# Fitting a nanobody to a Calditrichota acetyltransferase

An arginine on a target strand meets an aspartate, a phenylalanine and a serine of the starting nanobody. The target is [ribosomal protein bS18]-alanine N-acetyltransferase from Calditrichota, and the binder is a 124-residue VHH.

Target sequence: MSDRLTTRYMTVEDLDAVMEIERRVFIDPWSRKSYEFEIIENRYSLPLVLEYAGKIVGYAVVWQVYEEFHIASLAIAPEQQGRGWGKYLLETLLKLADNADYALLEVRPSNTRAIRMYEQFGFTRLGVRKRYYQNGEDALVMRKMLRKL

Starting nanobody: QVQLVETGGGLVQPGGSLRLSCTASGFGFSFSDMNWVRQAPGKGLEWLSGINPNGDSTSYADSVKGRFTISRDNAKNTLYLQMNSLQPDDTAVYFCARSFVSLPDLDNLDDVYWGQGTQVTVSS

A model of the two together, with the target as the first chain:
């Protein structure tokens, strides 16, 4: 199925490709310096890239802070969307959440496709963070309770 | 584990001021929405104010707007409430609360973490 679909840690050398996708996917893209901070400085951060046939086709940033597995960014290149790769990346991220009590994320309320995918993965809607995005749009906050023994 | 410890309460005269502090540990304070909530004697919980993780967005209940100011110092893991022009109706136990959203649902306490509270009494 995805013999050439792999994930690995993001490096600074990936940032030209990451930023090219970031600017196309998000109305309010993170800066290159923000991604550099996630790679180099943020000890809570787990930045990953998704590769297909040697090319970066998506990426994610996760923050593991105490009991919380926060999916801070998740993106698939626009020309690669609709192939189930967002689902693949999310599955891969959640396997990394062994020690967390819950996963948490923010999503634009208008992004009904992403919201439905998150709901299929067991995320439920908690409410909103008011004026979370630069354009003043609220973020829908969603949480998945993780299995904990 | 999650700990929230409120301090700064006490007895104050009407028209007076107090500054409450809430020291946080055991969770990602700088990544969390934080709130002040109070409970007057014999009454339910009343949300007072909220602040986003980086501190640049604040909100207030109408009952305290213009008199109370929420702030945070993420380097010290501390939340503050400056309370001015206090009146007897402000007498309550004041709680620091962590939430996942900008306006927590006080009817669903499973999504809110609470401190032990600090008593504020406004009396002649």
């Amino acid at each position: 199925m995805s013999d050439r679909l792999t994930t690995r840690y993001m490096t600074v050398e990936d940032l030209d490709a990451v930023m090219e996708i970031e600017r196309r996917v998000f109305i309010d893209p993170w800066s290159r310096k923000s991604y550099e901070f996630e790679i180099i400085e943020n000890r809570y951060s787990l930045p990953l890239v998704l590769e297909y046939a040697g090319k970066i086709v998506g990426y994610a940033v996760v923050w593991q802070v105490y009991e919380e597995f926060h999916i801070a960014s998740l993106a698939i290149a626009p020309e690669q969307q609709g192939r189930g790769w967002g689902k693949y990346l999310l599955e891969t991220l959640l396997k990394l959440a062994d020690n967390a009590d819950y996963a948490l994320l923010e999503v634009r309320p208008s992004n009904t496709r992403a919201i439905r995918m998150y709901e299929q993965f067991g995320f439920t809607r908690l409410g909103v963070r008011k004026r979370y995005y630069q354009n003043g749009e609220d973020a829908l906050v969603m949480r998945k309770m993780l299995r904990k023994l | 584990q999650v700990q929230l410890v409120e301090t700064g309460g006490g007895l104050v005269q009407p028209g007076g001021s107090l500054r409450l502090s809430c020291t946080a540990s055991g969770f990602g304070f700088s990544f969390s929405d934080m709130n002040w909530v109070r409970q007057a004697p014999g009454k339910g919980l009343e949300w007072l104010s909220g602040i986003n993780p980086n501190g640049d967005s604040t909100s207030y209940a109408d009952s305290v707007k213009g008199r109370f100011t929420i702030s945070r110092d993420n380097a010290k893991n501390t939340l503050y409430l400056q309370m001015n022009s206090l009146q007897p109706d402000d007498t309550a136990v004041y709680f620091c609360a962590r939430s996942f959203v900008s306006l927590p649902d006080l009817d669903n306490l499973d999504d809110v973490y609470w401190g032990q509270g600090t008593q504020v009494t406004v009396s002649s």

Every structure and binding effect here comes from a computer model's assessment of the interface, not from measurement. Numbering runs sequentially along each chain and follows no antibody scheme. Each design makes substitutions in the baseline, the best nanobody so far.

## 1. Position 111

Asp111, in the binder's CDR3 loop, forms a salt bridge with target Arg143. What does glutamate in place of Asp111 do?

Prediction: Computed binding holds about level, and the baseline stays. Glu111 loses the bridge and only grazes target Leu126, while binder Phe31 leaves target Tyr44. Keeping the charge does not keep the pairing, but this bridge seems dispensable by itself.

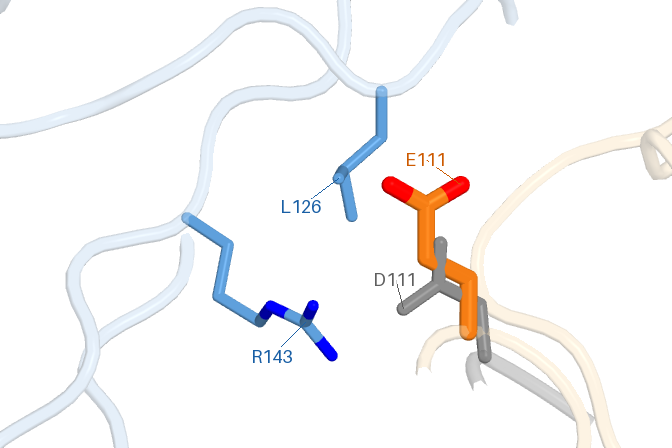
Glutamate (orange) in place of Asp111 (gray), with target Leu126 and Arg143 (blue). Throughout, dashed lines are the polar contacts of just the one model drawn; only those that persist from model to model count as bonds in the text.

## 2. Positions 27 and 98

Phe27 in CDR1 brushes target Tyr66 and Glu67. Arg98 in CDR3 forms salt bridges with target Glu67 and Glu68 and a hydrogen bond with target Tyr102. What follows from glycine in place of Phe27 and asparagine in place of Arg98?

Prediction: Computed binding goes down sharply, and no reliable pose emerges. Asparagine lacks the charge and reach that suit the glutamates, and glycine may loosen CDR1. Either could be responsible.

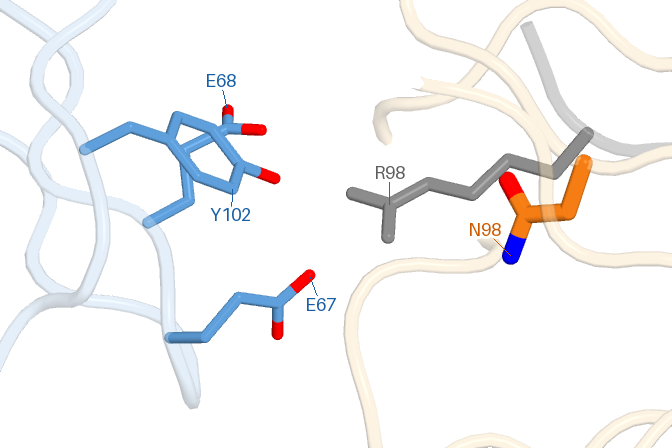
Asparagine in place of Arg98, overlaid on the baseline pose, with target Glu67, Glu68 and Tyr102.

## 3. Position 101

Val101 in CDR3 rests against target strand residues Leu126, Gly127, Val128 and Val141. How does phenylalanine in place of Val101 fare?

Prediction: The design is expected to bind about as well, so valine stays. The ring keeps these contacts except Val141, and binder Ser102 stops leaning on target Arg129. Extra bulk appears tolerated but unrewarded.

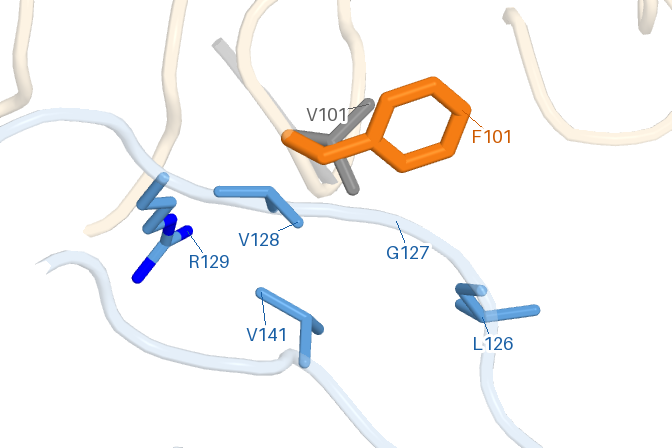
Phenylalanine in place of Val101, with target Leu126 through Arg129 and Val141.

## 4. Position 33

Asp33 in CDR1 pairs its charge with target Arg129. What happens with glutamine in place of Asp33?

Prediction: Computed binding hardly moves, leaving the baseline as it is. Neutral Gln33 only skims the arginine, while binder Phe100 gains contact with target Arg143. The bridge may contribute little, or the new contact may compensate.

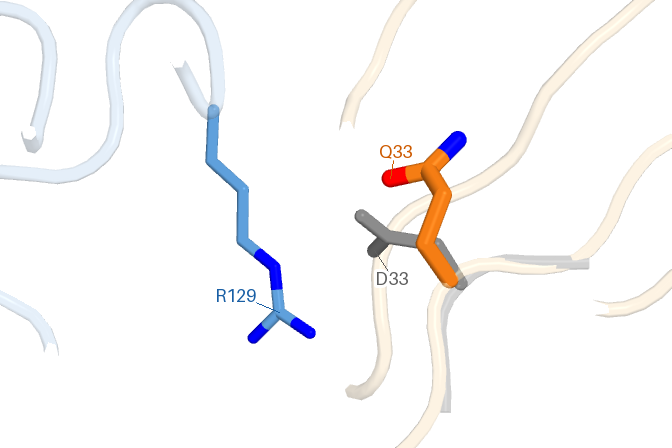
Glutamine in place of Asp33, with target Arg129.

## 5. Positions 101 and 102

Val101 covers the target patch around Leu126 and Val141. Its neighbour Ser102 makes a backbone-to-backbone hydrogen bond with target Val128, lies against target Arg129 and Lys130, and bonds to that lysine's backbone. What about phenylalanine in place of both Val101 and Ser102?

Prediction: This design is predicted to bind far more weakly and cannot be placed with confidence. Since Phe101 alone is tolerated, suspicion falls on Phe102 or the combination. A ring may crowd the closely paired backbones.

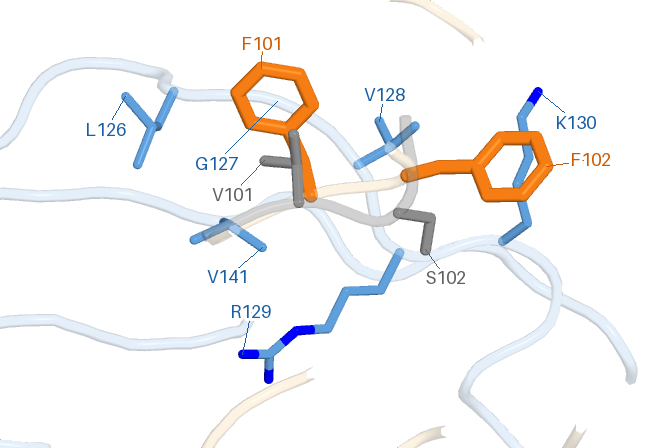
Phenylalanine in place of Val101 and Ser102, with target Leu126 through Lys130 and Val141.

## 6. Positions 101 and 102 again

The same binder pair lines the target stretch from Leu126 to Lys130. What comes of proline in place of Val101 and histidine in place of Ser102?

Prediction: Computed binding goes far down, with no dependable pose. Proline restricts the backbone and histidine is much larger than serine, so either might disturb the pairing with target Val128.

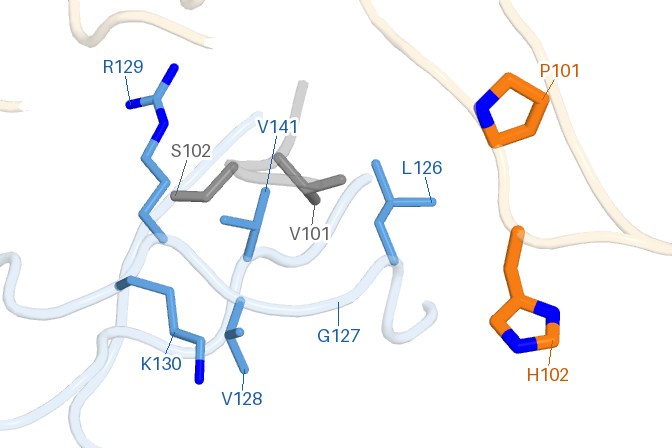
Proline in place of Val101 and histidine in place of Ser102, overlaid on the baseline pose, with target Leu126 through Lys130 and Val141.

## 7. Positions 100 and 111

Phe100 in CDR3 nestles against target Tyr102, Leu104 and Leu126, and its backbone bonds to target Arg129. Asp111 pairs with target Arg143. How do valine in place of Phe100 and phenylalanine in place of Asp111 fare?

Prediction: Much weaker binding is predicted, and the pose is uncertain. Design 1 loses the same bridge without evident cost, so likelier causes are valine underfilling the hydrophobic patch or a ring fitting poorly at 111.

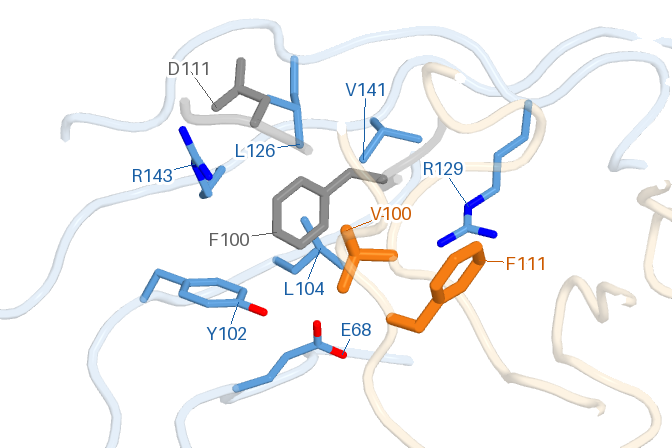
Valine in place of Phe100 and phenylalanine in place of Asp111, with target residues including Tyr102, Leu104, Leu126 and Arg143.

## 8. Positions 57 and 105

Neither Ser57 in CDR2 nor Asp105 in CDR3 touches the target consistently. What does asparagine in place of each do?

Prediction: Computed binding goes up, and both substitutions enter the baseline. Asn57 hydrogen-bonds to the backbone of target Arg131, while Asn105 finds no lasting partner. The longer reach at 57 is a plausible cause, though removing the charge at 105 may also matter.

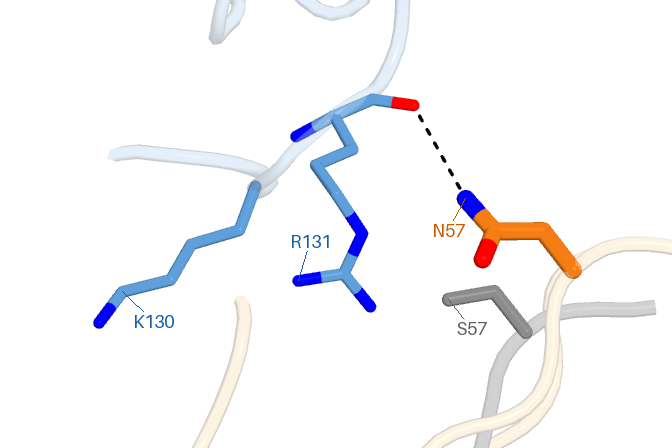
Asparagine in place of Ser57, with target Lys130 and Arg131.

## 9. Positions 27 and 100

In this baseline, Phe27 grazes target Tyr66, and Phe100 sits against target Tyr102, Leu104 and Leu126. What results from methionine in place of Phe27 and aspartate in place of Phe100?

Prediction: The nanobody is predicted to bind much more weakly, without a trustworthy pose. Putting a charge against leucines is probably costly, although the effect of Met27 cannot be separated out.

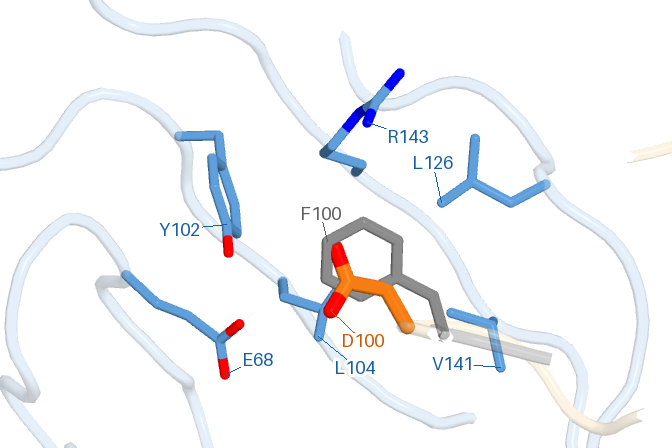
Aspartate in place of Phe100, overlaid on the baseline pose, with target residues including Tyr102, Leu104 and Leu126.

## 10. Positions 57 and 101

Asn57 bonds to the backbone of target Arg131, and Val101 contacts target Leu126 through Val128 and Val141. What about serine in place of Asn57 and glycine in place of Val101?

Prediction: Computed binding goes down steeply, and the model settles on no convincing pose. Serine presumably gives up the hydrogen bond, while glycine removes a packing side chain and may make CDR3 too flexible.

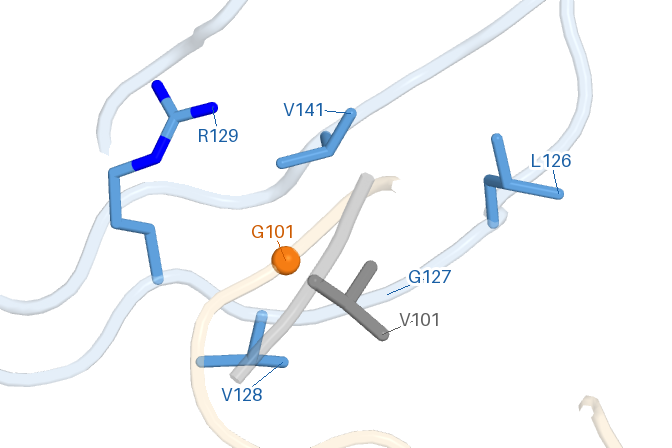
Glycine in place of Val101, with target Leu126 through Arg129 and Val141.

## 11. Positions 27 and 33

Phe27 lightly touches target Tyr66, and Asp33 bridges to target Arg129. What happens with valine in place of Phe27 and glutamine in place of Asp33?

Prediction: There is a large fall in computed binding, and the placement is unreliable. Gln33 alone makes little difference on the earlier baseline, which points to Val27 or the combination. Phe27's faint contact does not explain this, but its ring may support the shape of CDR1.

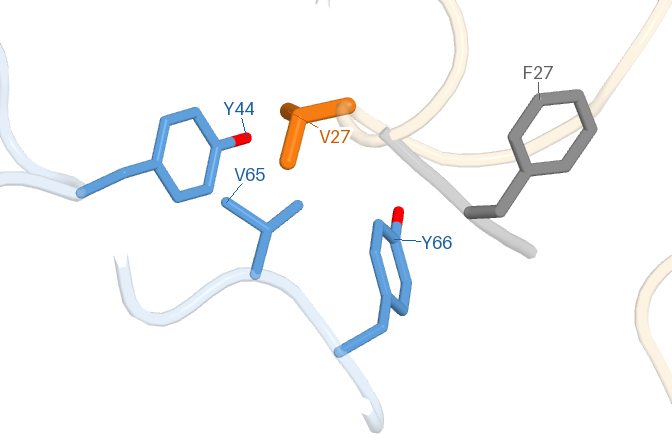
Valine in place of Phe27, overlaid on the baseline pose, with target Tyr44, Val65 and Tyr66.

## 12. Positions 30 and 101

Ser30 in CDR1 has no stable target contact, while Val101 lies on target Leu126 through Val128 and Val141. How do glycine in place of Ser30 and threonine in place of Val101 fare?

Prediction: The design is predicted to bind more tightly and becomes the baseline. Thr101, branched like valine, keeps the same contacts, and Gly30 gains none. Binder Tyr113 now hydrogen-bonds to target Glu67, while Asn57 loses its bond to target Arg131. The loops may settle differently, but neither substitution can take sole credit.

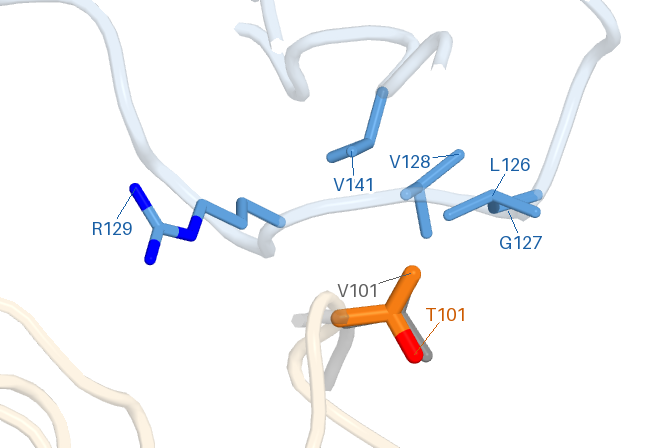
Threonine in place of Val101, with target Leu126 through Arg129 and Val141.

## 13. Positions 33 and 111

Asp33 and Asp111 pair with target Arg129 and Arg143, respectively. What follows from asparagine in place of Asp33 and serine in place of Asp111?

Prediction: Computed binding goes down heavily, leaving no credible pose. Each bridge is lost separately without evident cost in designs 1 and 4. Removing both charges may be too much for this basic surface, or these particular replacements may fit poorly.

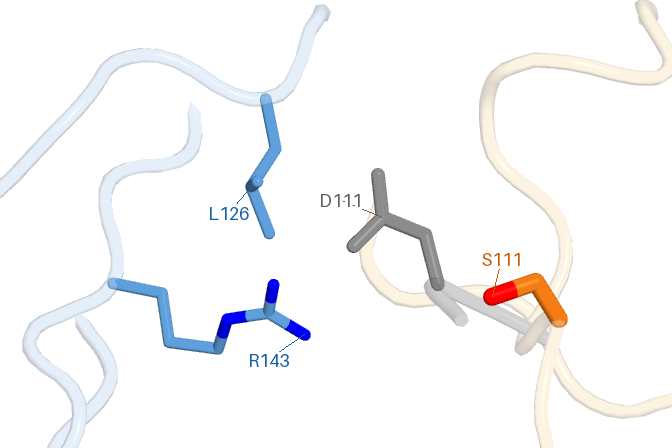
Serine in place of Asp111, overlaid on the baseline pose, with target Leu126 and Arg143.

## 14. Position 32

Ser32 in CDR1 makes no persistent contact with the target. What does methionine in place of Ser32 do?

Prediction: It is predicted to make the nanobody bind far more weakly. Met32 just reaches target Arg129, the backbone of binder Phe100 gains a bond to that arginine, and Thr101 loses contact with target Val128. These shifts hardly explain so large a drop; perhaps the longer side chain crowds the loops.

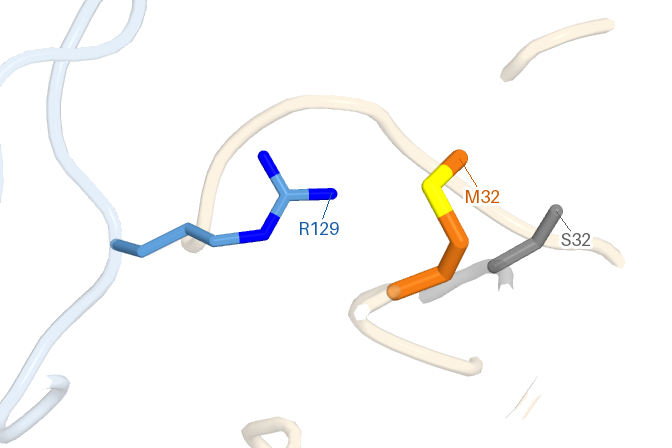
Methionine in place of Ser32, with target Arg129.

## 15. Position 104

Pro104 in CDR3 has no regular partner on the target. What happens with glutamate in place of Pro104?

Prediction: Computed binding goes up, and the substitution is kept. Glu104 lies along target Lys130 and forms a salt bridge with target Arg131. Binder Asn57 shifts its hydrogen bond from the backbone of target Lys130 to that of Arg131, and binder Asn108 bonds to the backbone of target Leu126. Binder Ser102 loses contact with target Arg129, as does binder Tyr113 with target Glu67. An acid probably suits this basic loop, though removing proline may also let CDR3 adjust.

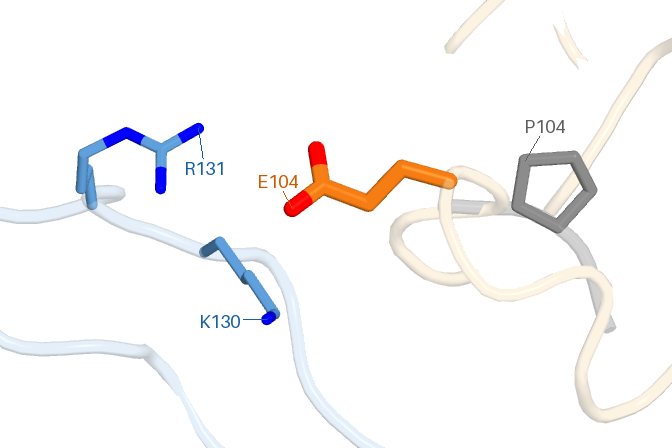
Glutamate in place of Pro104, with the earlier binder overlaid on the new pose beside target Lys130 and Arg131.

## What this target wants

Design 15 is the best overall. It carries glycine in place of Ser30, asparagine in place of Ser57 and Asp105, threonine in place of Val101, and glutamate in place of Pro104. It is predicted to bind far more tightly than the starting nanobody, with moderate confidence in the modelled interface.

Final nanobody: QVQLVETGGGLVQPGGSLRLSCTASGFGFGFSDMNWVRQAPGKGLEWLSGINPNGDNTSYADSVKGRFTISRDNAKNTLYLQMNSLQPDDTAVYFCARSFTSLENLDNLDDVYWGQGTQVTVSS

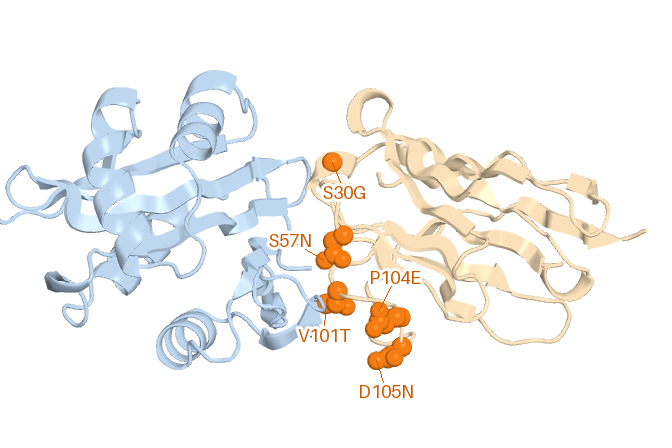
The final complex, with the target pale blue, the binder pale orange and the side chains that differ from the start as orange spheres.

The predictions favor a CDR3 fitted closely to the target's strands. That means an aromatic ring at 100 against target Tyr102, Leu104 and Leu126, threonine or valine at 101 (phenylalanine is tolerated), and a small serine at 102, where the backbone pairs with target Val128. From CDR1, Phe31 covers target Tyr44, Trp63 and Val65, though no substitution tests it.

Around this core, they favor complementary polar groups: Arg98 for target Glu67 and Glu68, Glu104 and Asn57 for target Arg131, and acids at 33 and 111 for target Arg129 and Arg143.

They disfavor methionine at 32. On the less certain evidence of paired substitutions, they also disfavor replacing Phe27, Arg98 or Phe100, putting glycine or proline at 101, adding bulk at 102, and neutralizing 33 and 111 together.